A tryptophan on a loop of the TPM domain-containing protein from Burkholderiales marks the site considered here. Beside it lie a helix bearing phenylalanine and alanine, and several arginines and aspartates. The binder is a nanobody, numbered sequentially along its chain rather than by an antibody scheme. All structures and effects on binding are computed predictions, not measurements.

Target sequence: MTVALSFGQRLGRALKHWLATASAGRKAFPDTTLAAIERAISDGEQLHRAELRLILEHSLGLREAFQGLSNRERARQLFAQYGVWDTEENCGVLIYINLAEHQVDIVADRHVGRRIPAQQWQAICRTMTQGYASDEYHASTLKAIDALNDLLRLHFPSNGPRPNQLPNQPIVL

Starting nanobody: QLQLVESGGGLVQAGGSMRLSCAASRNVAGFIMGWHRQAPGKQRELVAKIYLKYTKYADSVKGRFTISRDNTKNTVYLQMNSLKVEDTAVYYCAAFDLDEMLVYWGQGTQVTVSS

This is the structural model for those sequences.
């Protein structure tokens, strides 16, 4: 849902994203953290049938930030663009992180999203956003992925080996 | 709360073309829209789907069918070319709301391909 922002709020948001740097993002999510995230997603494939994808975005473009593009709307665009909506069992799950805003959204496809209440997705997102407020990027993200894998295992337990449909490597934008 | 109405079906000779339309009663720009079909004695199957500008097709129709949308008219289309007798089915429009996790179906339109 797009929230109507005043002109001053739009300008302030654009400046926040403009001032965000890839250098700060690489410090928050170094290659060792990205590799750990990839392993946690890969390990989850052995526990559940969902296809997880994580996208980390340092900041929005100035136009998008000023125009009030919400974190949720951006997540839906990426869910479409990176094919998370297109799995055989409609079982894709996107974790979208916007570092400039310290916001996290999870977008789940039809098969998965209909079985898990919204408040459980929101609790997982809060683990990350609370950790990010304290500069605990590595620990909070992996804790959230572990919780997500456990939740997905409960509702969509693995029923044997099957081909991976989405890459497990995080996307950094 | 969302109504979907299919139109454009009918009888066509093999090798022919036909265009189906699905009119939605309100804005569906953010929905995953799709066409499904059910042949006599078979289960309903996905034919094509579209989300935002991205499309996906069943292997049996790739290169022959094209899904598209016109958000100003709240309408989704299925252009069917090089039709085969095995394409004979009732074609259903479907809409999925990712925010509310609700699925909506149209009433279906019959497509019959004669040899």
């Amino acid at each position: 849902m797009t929230v109507a922002l005043s002109f001053g709020q739009r300008l302030g948001r654009a400046l926040k994203h403009w001032l965000a740097t890839a250098s700060a993002g690489r410090k928050a999510f170094p290659d060792t953290t990205l590799a750990a995230i990839e392993r946690a997603i890969s390990d989850g494939e052995q526990l559940h049938r969902a296809e997880l994808r994580l996208i980390l975005e340092h900041s929005l473009g100035l136009r998008e930030a000023f125009q009030g593009l919400s974190n949720r709307e951006r997540a839906r665009q990426l869910f479409a663009q990176y094919g998370v909506w297109d799995t055989e069992e409609n079982c894709g799950v996107l974790i979208y992180i916007n570092l400039a805003e310290h916001q996290v959204d999870i977008v789940a496809d039809r098969h998965v999203g209909r079985r898990i209440p919204a408040q459980q997705w929101q609790a997982i997102c809060r683990t990350m956003t609370q950790g990010y407020a304290s500069d605990e990027y590595h620990a909070s993200t992996l804790k959230a992925i572990d919780a997500l894998n456990d939740l997905l295992r409960l509702h969509f337990p693995s029923n044997g080996p099957r081909p991976n449909q989405l890459p497990n490597q995080p996307i950094v934008l | 709360q969302l109504q979907l109405v299919e139109s454009g079906g009918g009888l066509v000779q093999a090798g022919g073309s036909m265009r189906l339309s699905c009119a939605a009663s309100r804005n569906v720009a953010g929905f995953i829209m799709g066409w499904h079909r059910q042949a006599p004695g078979k289960q309903r199957e996905l034919v094509a789907k579209i989300y935002l500008k991205y499309t996906k097709y069943a292997d049996s129709v790739k290169g022959r069918f094209t899904i598209s949308r016109d958000n100003t008219k709240n309408t989704v289309y299925l252009q069917m070319n090089s039709l085969k007798v095995e394409d004979t089915a009732v074609y259903y429009c479907a809409a999925f709301d990712l925010d509310e996790m609700l699925v909506y179906w149209g009433q279906g339109t019959q497509v019959t391909v004669s040899s």

At the start, the binder's I32 in CDR1 and K49, Y51 and Y54 in CDR2 surround target W85, while its K49 and K56 form salt bridges with target D86. In CDR3, F96 lies against target R110 and R114, L98 meets target F79, and D99 pairs with target R76.

The first trial, K49->R/F96->R/D99->I, is predicted to weaken binding. R49 keeps the lysine's contacts with target W85 and D86, and R96 finds new partners in target W85, N90 and D109. However, I99 can only rest against target R76, without the salt bridge, and in the shifted pose binder Y51 loses target F79 and W85. The new polar contacts apparently do not repay these losses.

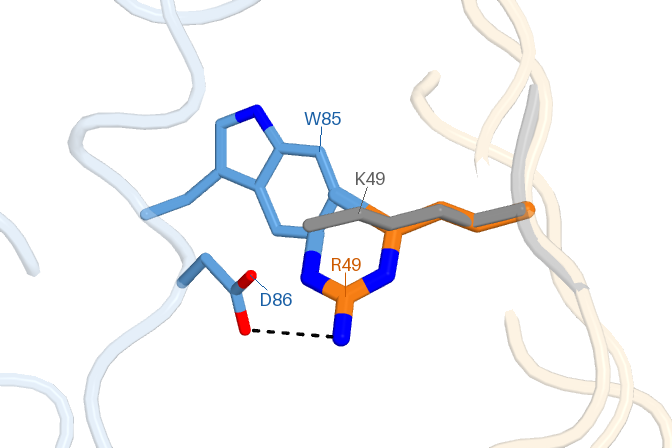
K49->R is shown near target W85 and D86, with the old binder laid onto the new pose, the old side chain gray, the new one orange and target residues blue. Each close-up shows one of several predicted models, with close polar atoms joined by dashes; the text goes by what most predictions agree on, which may be fewer bonds.

L52->K/F96->G/L98->F, also made from the start, is predicted to impair binding severely, leaving no reliable pose. A charge replaces the leucine against target Q77 and A80, the ring against target R110 and R114 disappears, and a bulkier group faces target F79. Any of these could be responsible.

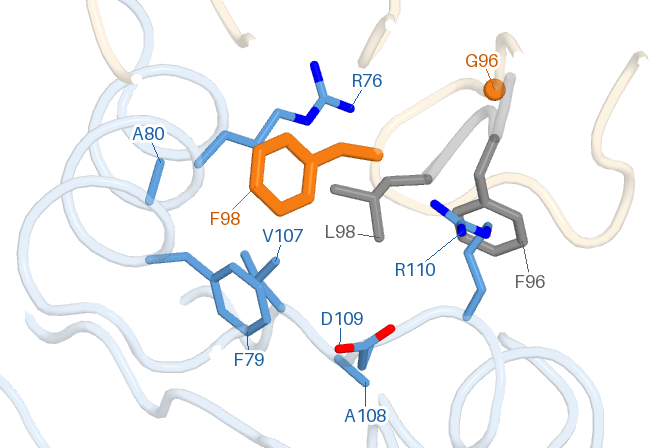
L98->F and F96->G are shown with target residues including F79, V107 and R110.

With I50->V/L52->R/Y54->R, the modelled interface deteriorates sharply, and the nanobody cannot be placed with confidence. Binder I50 only grazes target W85, whereas L52 and Y54 cover the target helix at Q77, A80 and Q81. Two arginines may be poor substitutes for that packing, especially near an already arginine-rich surface.

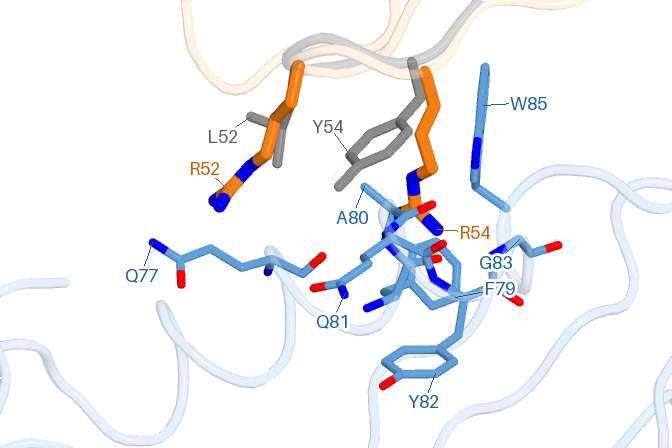
Y54->R and L52->R are laid onto the earlier pose beside target Q77, A80, Q81 and W85.

I50->N/K56->A/F96->S is predicted to diminish binding greatly. Alanine cannot reproduce the salt bridge from K56 to target D86, and serine offers little of the surface that F96 presents to the target arginines. No dependable pose emerges, and the cost cannot be divided among the edits.

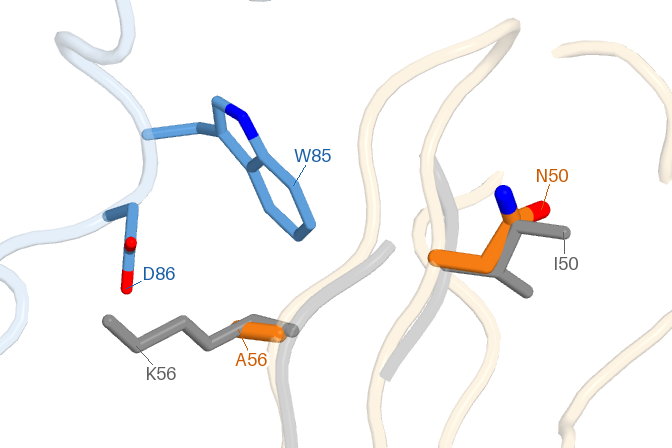
K56->A and I50->N are laid onto the earlier pose near target W85 and D86.

The single CDR1 edit I32->Q is predicted to weaken binding. Glutamine still lies against target W85, but exchanges packing on target R110 for a hydrogen bond, while binder K49 gains a hydrogen bond to the W85 backbone. Position 32 seems to prefer a nonpolar group, perhaps because the new bonds do not offset stripping water from an amide.

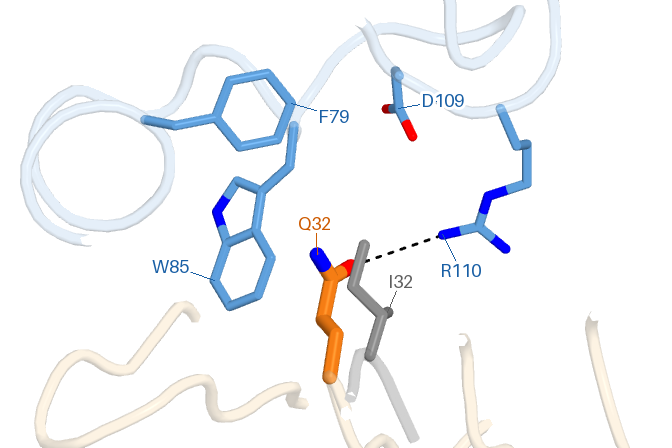
I32->Q is shown among target F79, W85, D109 and R110.

Y51->G/Y54->F/L98->V is predicted to impair binding heavily, and yields no trustworthy pose. Glycine removes the side chain spanning target F79, A80 and W85, while position 54 loses its hydroxyl and position 98 shortens. Emptying position 51 is a plausible main cause, although this trial does not isolate it.

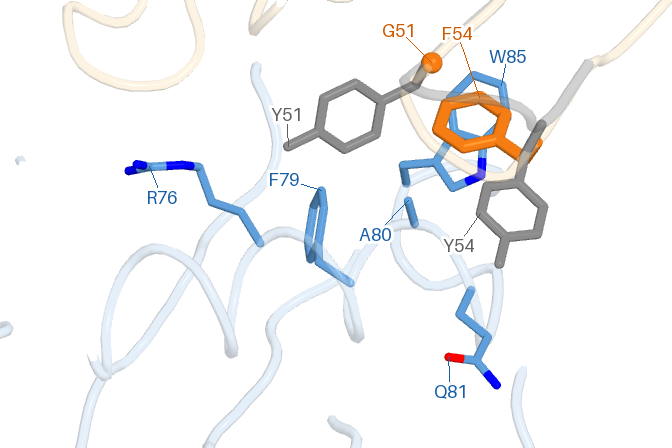
Y54->F and Y51->G are laid onto the earlier pose against target F79, A80, Q81 and W85.

F96->P alone makes the modelled interface deteriorate drastically, with no settled pose. The phenylalanine lies along target R110 and R114, whose long side chains and flat charged ends suit an aromatic neighbour. Proline removes that surface and constrains the backbone, so both lost packing and a distorted CDR3 may contribute.

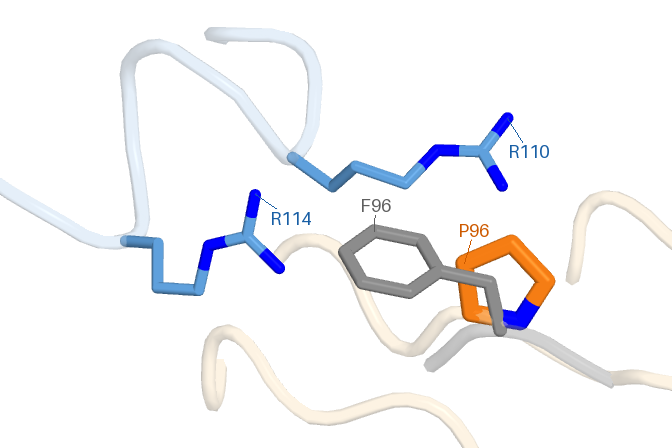
F96->P is shown beside target R110 and R114.

V103->E, in CDR3, is predicted to strengthen binding. The valine hardly reaches target R114, and the glutamate only brushes target R110 and R114, so direct contacts explain little. Longer-range attraction to these arginines is a reasonable inference. Elsewhere, target R110 loses its packing with binder I32, but also its proximity to the like charge of binder K49. This variant becomes the best design so far, and E103 is carried forward.

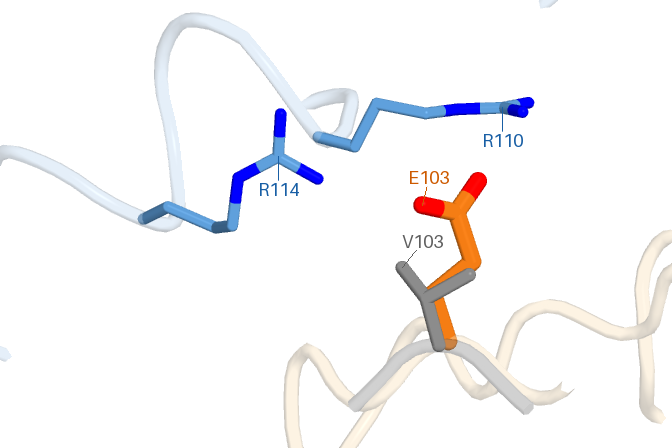
V103->E is shown with target R110 and R114.

On that background, Y51->F/F96->Y/M101->G leaves predicted binding essentially unchanged. F51 retains target F79, A80 and W85 and adds R76, suggesting that the hydroxyl at 51 is dispensable. Y96 stays on target R110, adds D109 and hydrogen-bonds to the A108 backbone, while G101 gives up the methionine's packing on target G113 and R114. Gains and losses may cancel, and the edits are not kept.

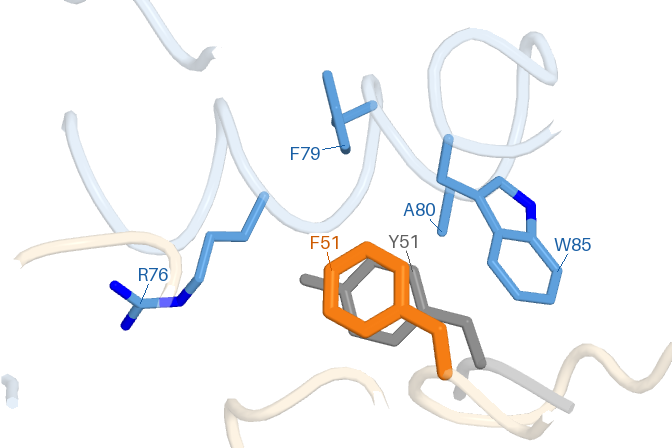
Y51->F is shown against target R76, F79, A80 and W85.

Y51->L/T55->Q/M101->G is predicted to boost binding. Leucine meets the same target F79, A80 and W85 as the tyrosine, position 55 loses its marginal touch on target W85, and G101 again largely withdraws from target G113 and R114. Nearby, binder I32 regains target R110 and binder F96 adds target D109, though binder L52 and Y54 lose some packing and K49 is again near R110. Leucine may fit the hydrophobic patch more comfortably, but no edit can be credited alone. All three join E103 in the best design so far.

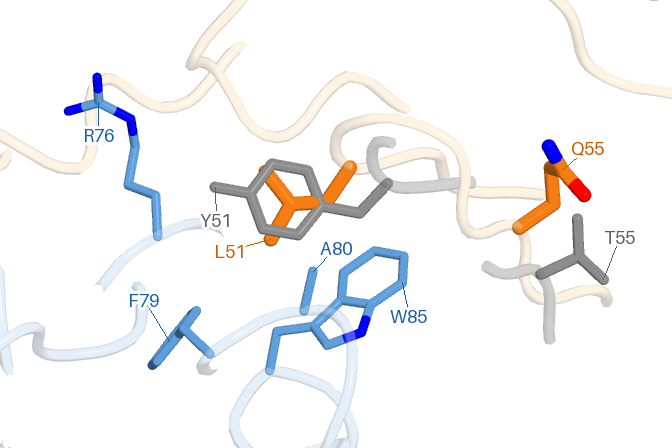
Y51->L and T55->Q are shown with target R76, F79, A80 and W85.

I32->W/L51->I/Y54->T is predicted to weaken binding greatly against this new reference. W32 and I51 keep the partners of their predecessors, whereas T54 touches target W85 in place of A80 and Q81. Lost coverage of the helix may matter, as may the bulk of tryptophan or the different branching of isoleucine.

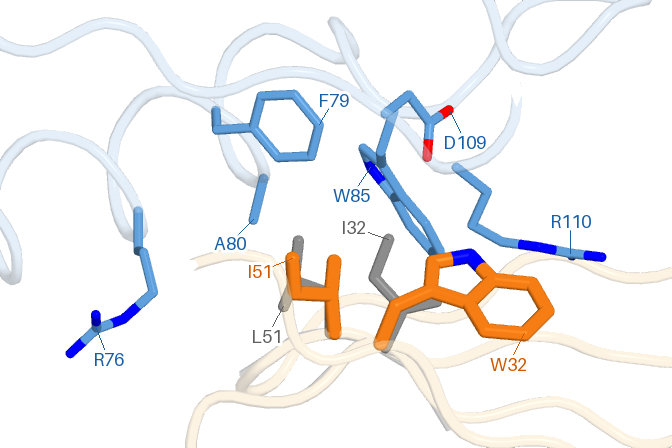
L51->I and I32->W are shown with target F79, A80, W85 and R110.

Under Y54->L/D99->Q/E103->D, the modelled interface deteriorates severely. The tyrosine on target A80 and Q81 is gone, as is the charge that now pairs with target R72 and R76. The nanobody adopts a different pose, with L54 on target R153 and L154, Q99 at target Q119 and R126, and D103 paired with target K143. These contacts more likely reflect lost anchoring than a useful second site.

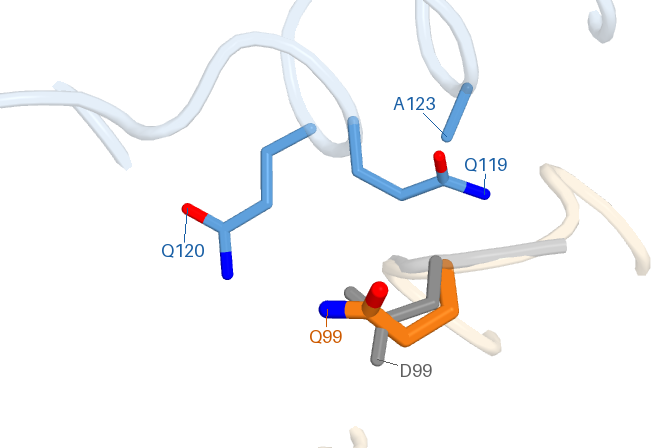
D99->Q is shown near target Q119, Q120 and A123, with the old binder laid onto the new pose.

L51->H/Y54->T/F96->V is predicted to diminish binding sharply, and no credible pose remains. A polar histidine replaces the leucine on the hydrophobic patch. Small branched residues replace the rings at 54, on target A80 and Q81, and at 96, on target D109, R110 and G113. Packing probably suffers in both loops at once.

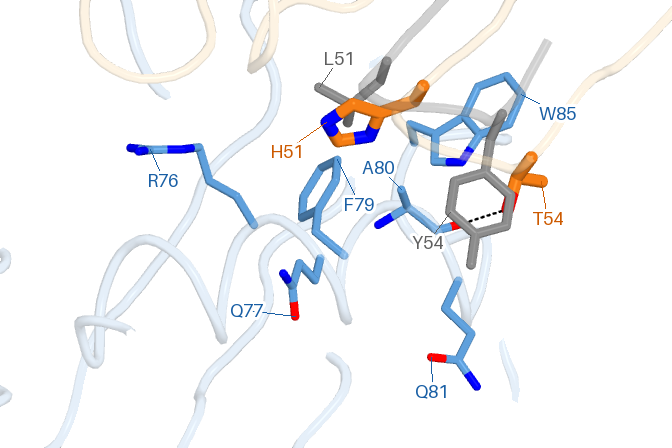
L51->H and Y54->T are shown beside target F79, A80, Q81 and W85.

The next trial, I32->E/L51->M/L98->P, is predicted to impair binding profoundly, leaving the placement uncertain. In the best design so far, L98 nestles against target R76, F79 and V107 and makes a backbone hydrogen bond to target R72, an arrangement that proline could disrupt. Glutamate also brings a charge beside target W85, where even neutral glutamine is unfavorable. The methionine's effect cannot be separated.

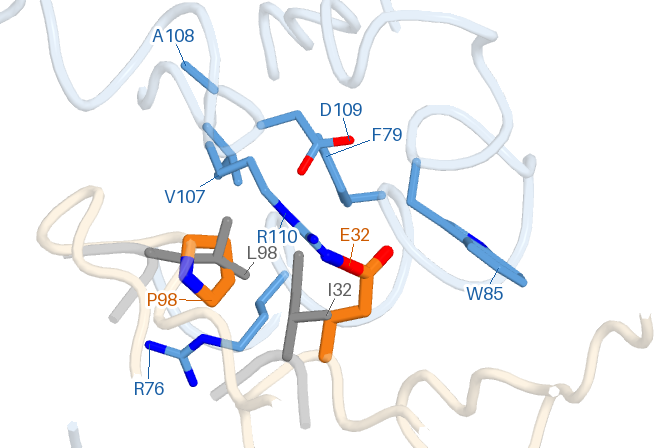
L98->P and I32->E are shown with target R76, F79, W85, V107 and R110.

I32->M makes no appreciable difference to predicted binding. Methionine touches target W85 and R110 just as isoleucine does. Set beside the similarly sized glutamine, it suggests that nonpolar character matters more here than exact shape. The design keeps I32.

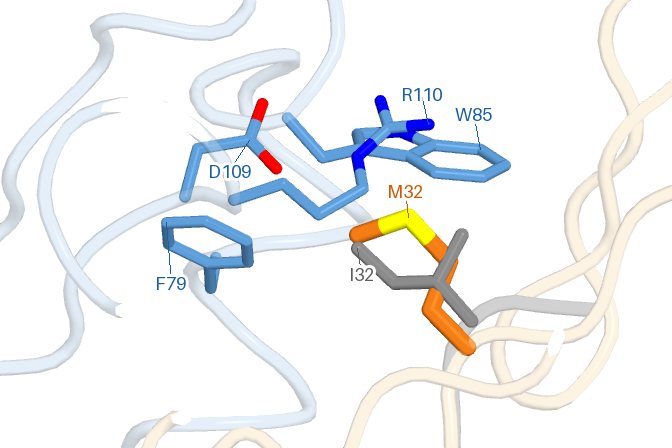
I32->M is shown among target F79, W85, D109 and R110.

L51->A is predicted to weaken binding by a wide margin. Alanine still touches target A80 and W85 but no longer reaches F79. Binder L52 picks up target A80, while binder F96 loses target G113. Because the edit stands alone, it offers good evidence that position 51 needs enough bulk to fill this patch.

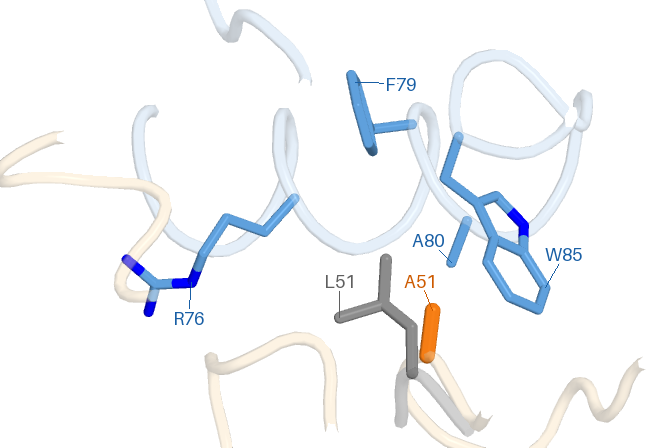
L51->A is shown against target R76, F79, A80 and W85.

The modelled interface deteriorates with L98->Q. Glutamine preserves the backbone bond to target R72 and the contact with V107, and adds a hydrogen bond to the target's A108 backbone, but abandons target R76 and F79. Binder K49 also trades target D86 for N90 and D109. As at position 32, extra polar contacts seem not to replace hydrophobic packing.

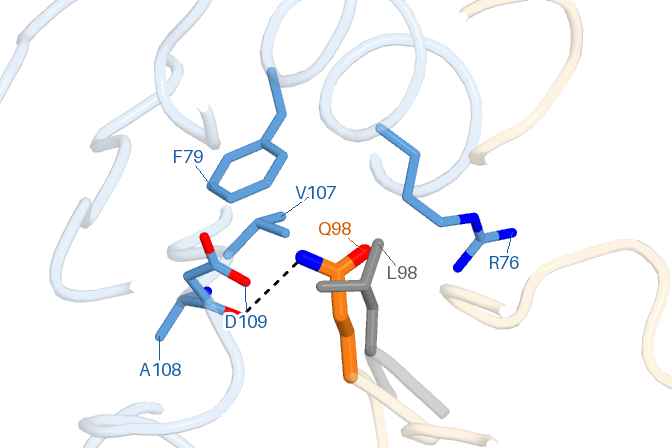
L98->Q is shown with target R76, F79, V107 and A108.

G30->A/I32->T/K49->S is predicted to diminish binding. In CDR1, A30 gains contact with target R76, and T32 retains target W85 and R110. S49 hydrogen-bonds to target R110 but cannot form the lysine's salt bridge with target D86, and binder K56 loses its own bridge while bonding to target W85 and N90. Losing both charge pairs may explain the result, together with the more polar residue at 32.

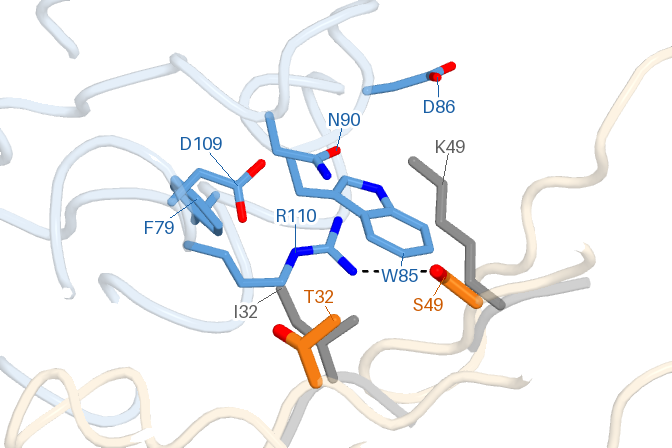
K49->S and I32->T are shown near target W85, D86, N90 and R110.

The best design overall carries Y51->L/T55->Q/M101->G/V103->E. Its interface is modelled with confidence, and it is predicted to bind far better than the start.

Final nanobody: QLQLVESGGGLVQAGGSMRLSCAASRNVAGFIMGWHRQAPGKQRELVAKILLKYQKYADSVKGRFTISRDNTKNTVYLQMNSLKVEDTAVYYCAAFDLDEGLEYWGQGTQVTVSS

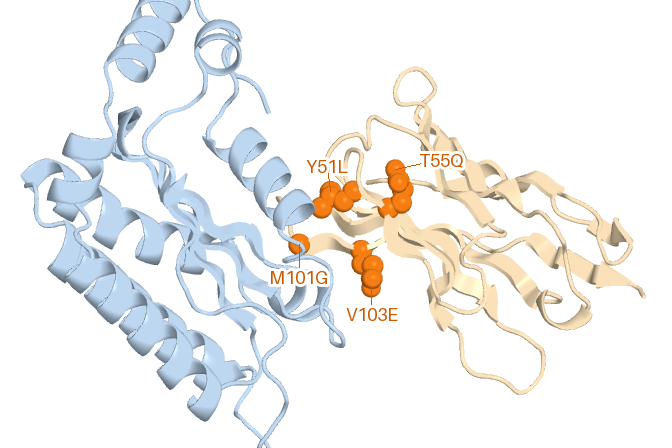
The whole final complex is shown with the target pale blue, the binder pale orange and the side chains that differ from the start as orange spheres.

For this target, the predictions favor a binder that covers the target's F79, A80 and W85 with well-fitted nonpolar side chains. In the binder, this means leucine or possibly an aromatic ring at 51, isoleucine or methionine at 32, and leucine at 98. Phenylalanine, or perhaps tyrosine, suits position 96 against target R110. Keeping binder L52 and Y54 along the helix also appears favorable, though that evidence comes only from combined edits.

Around this core, the predictions favor complementary charges: K49 and K56 facing target D86, D99 facing target R72 and R76, and E103 near target R110 and R114, with only the last tested alone. They disfavor a very small residue at 51, polar replacements at 32 or 98, loss of the ring at 96, and giving up packing or salt bridges in exchange for additional hydrogen bonds.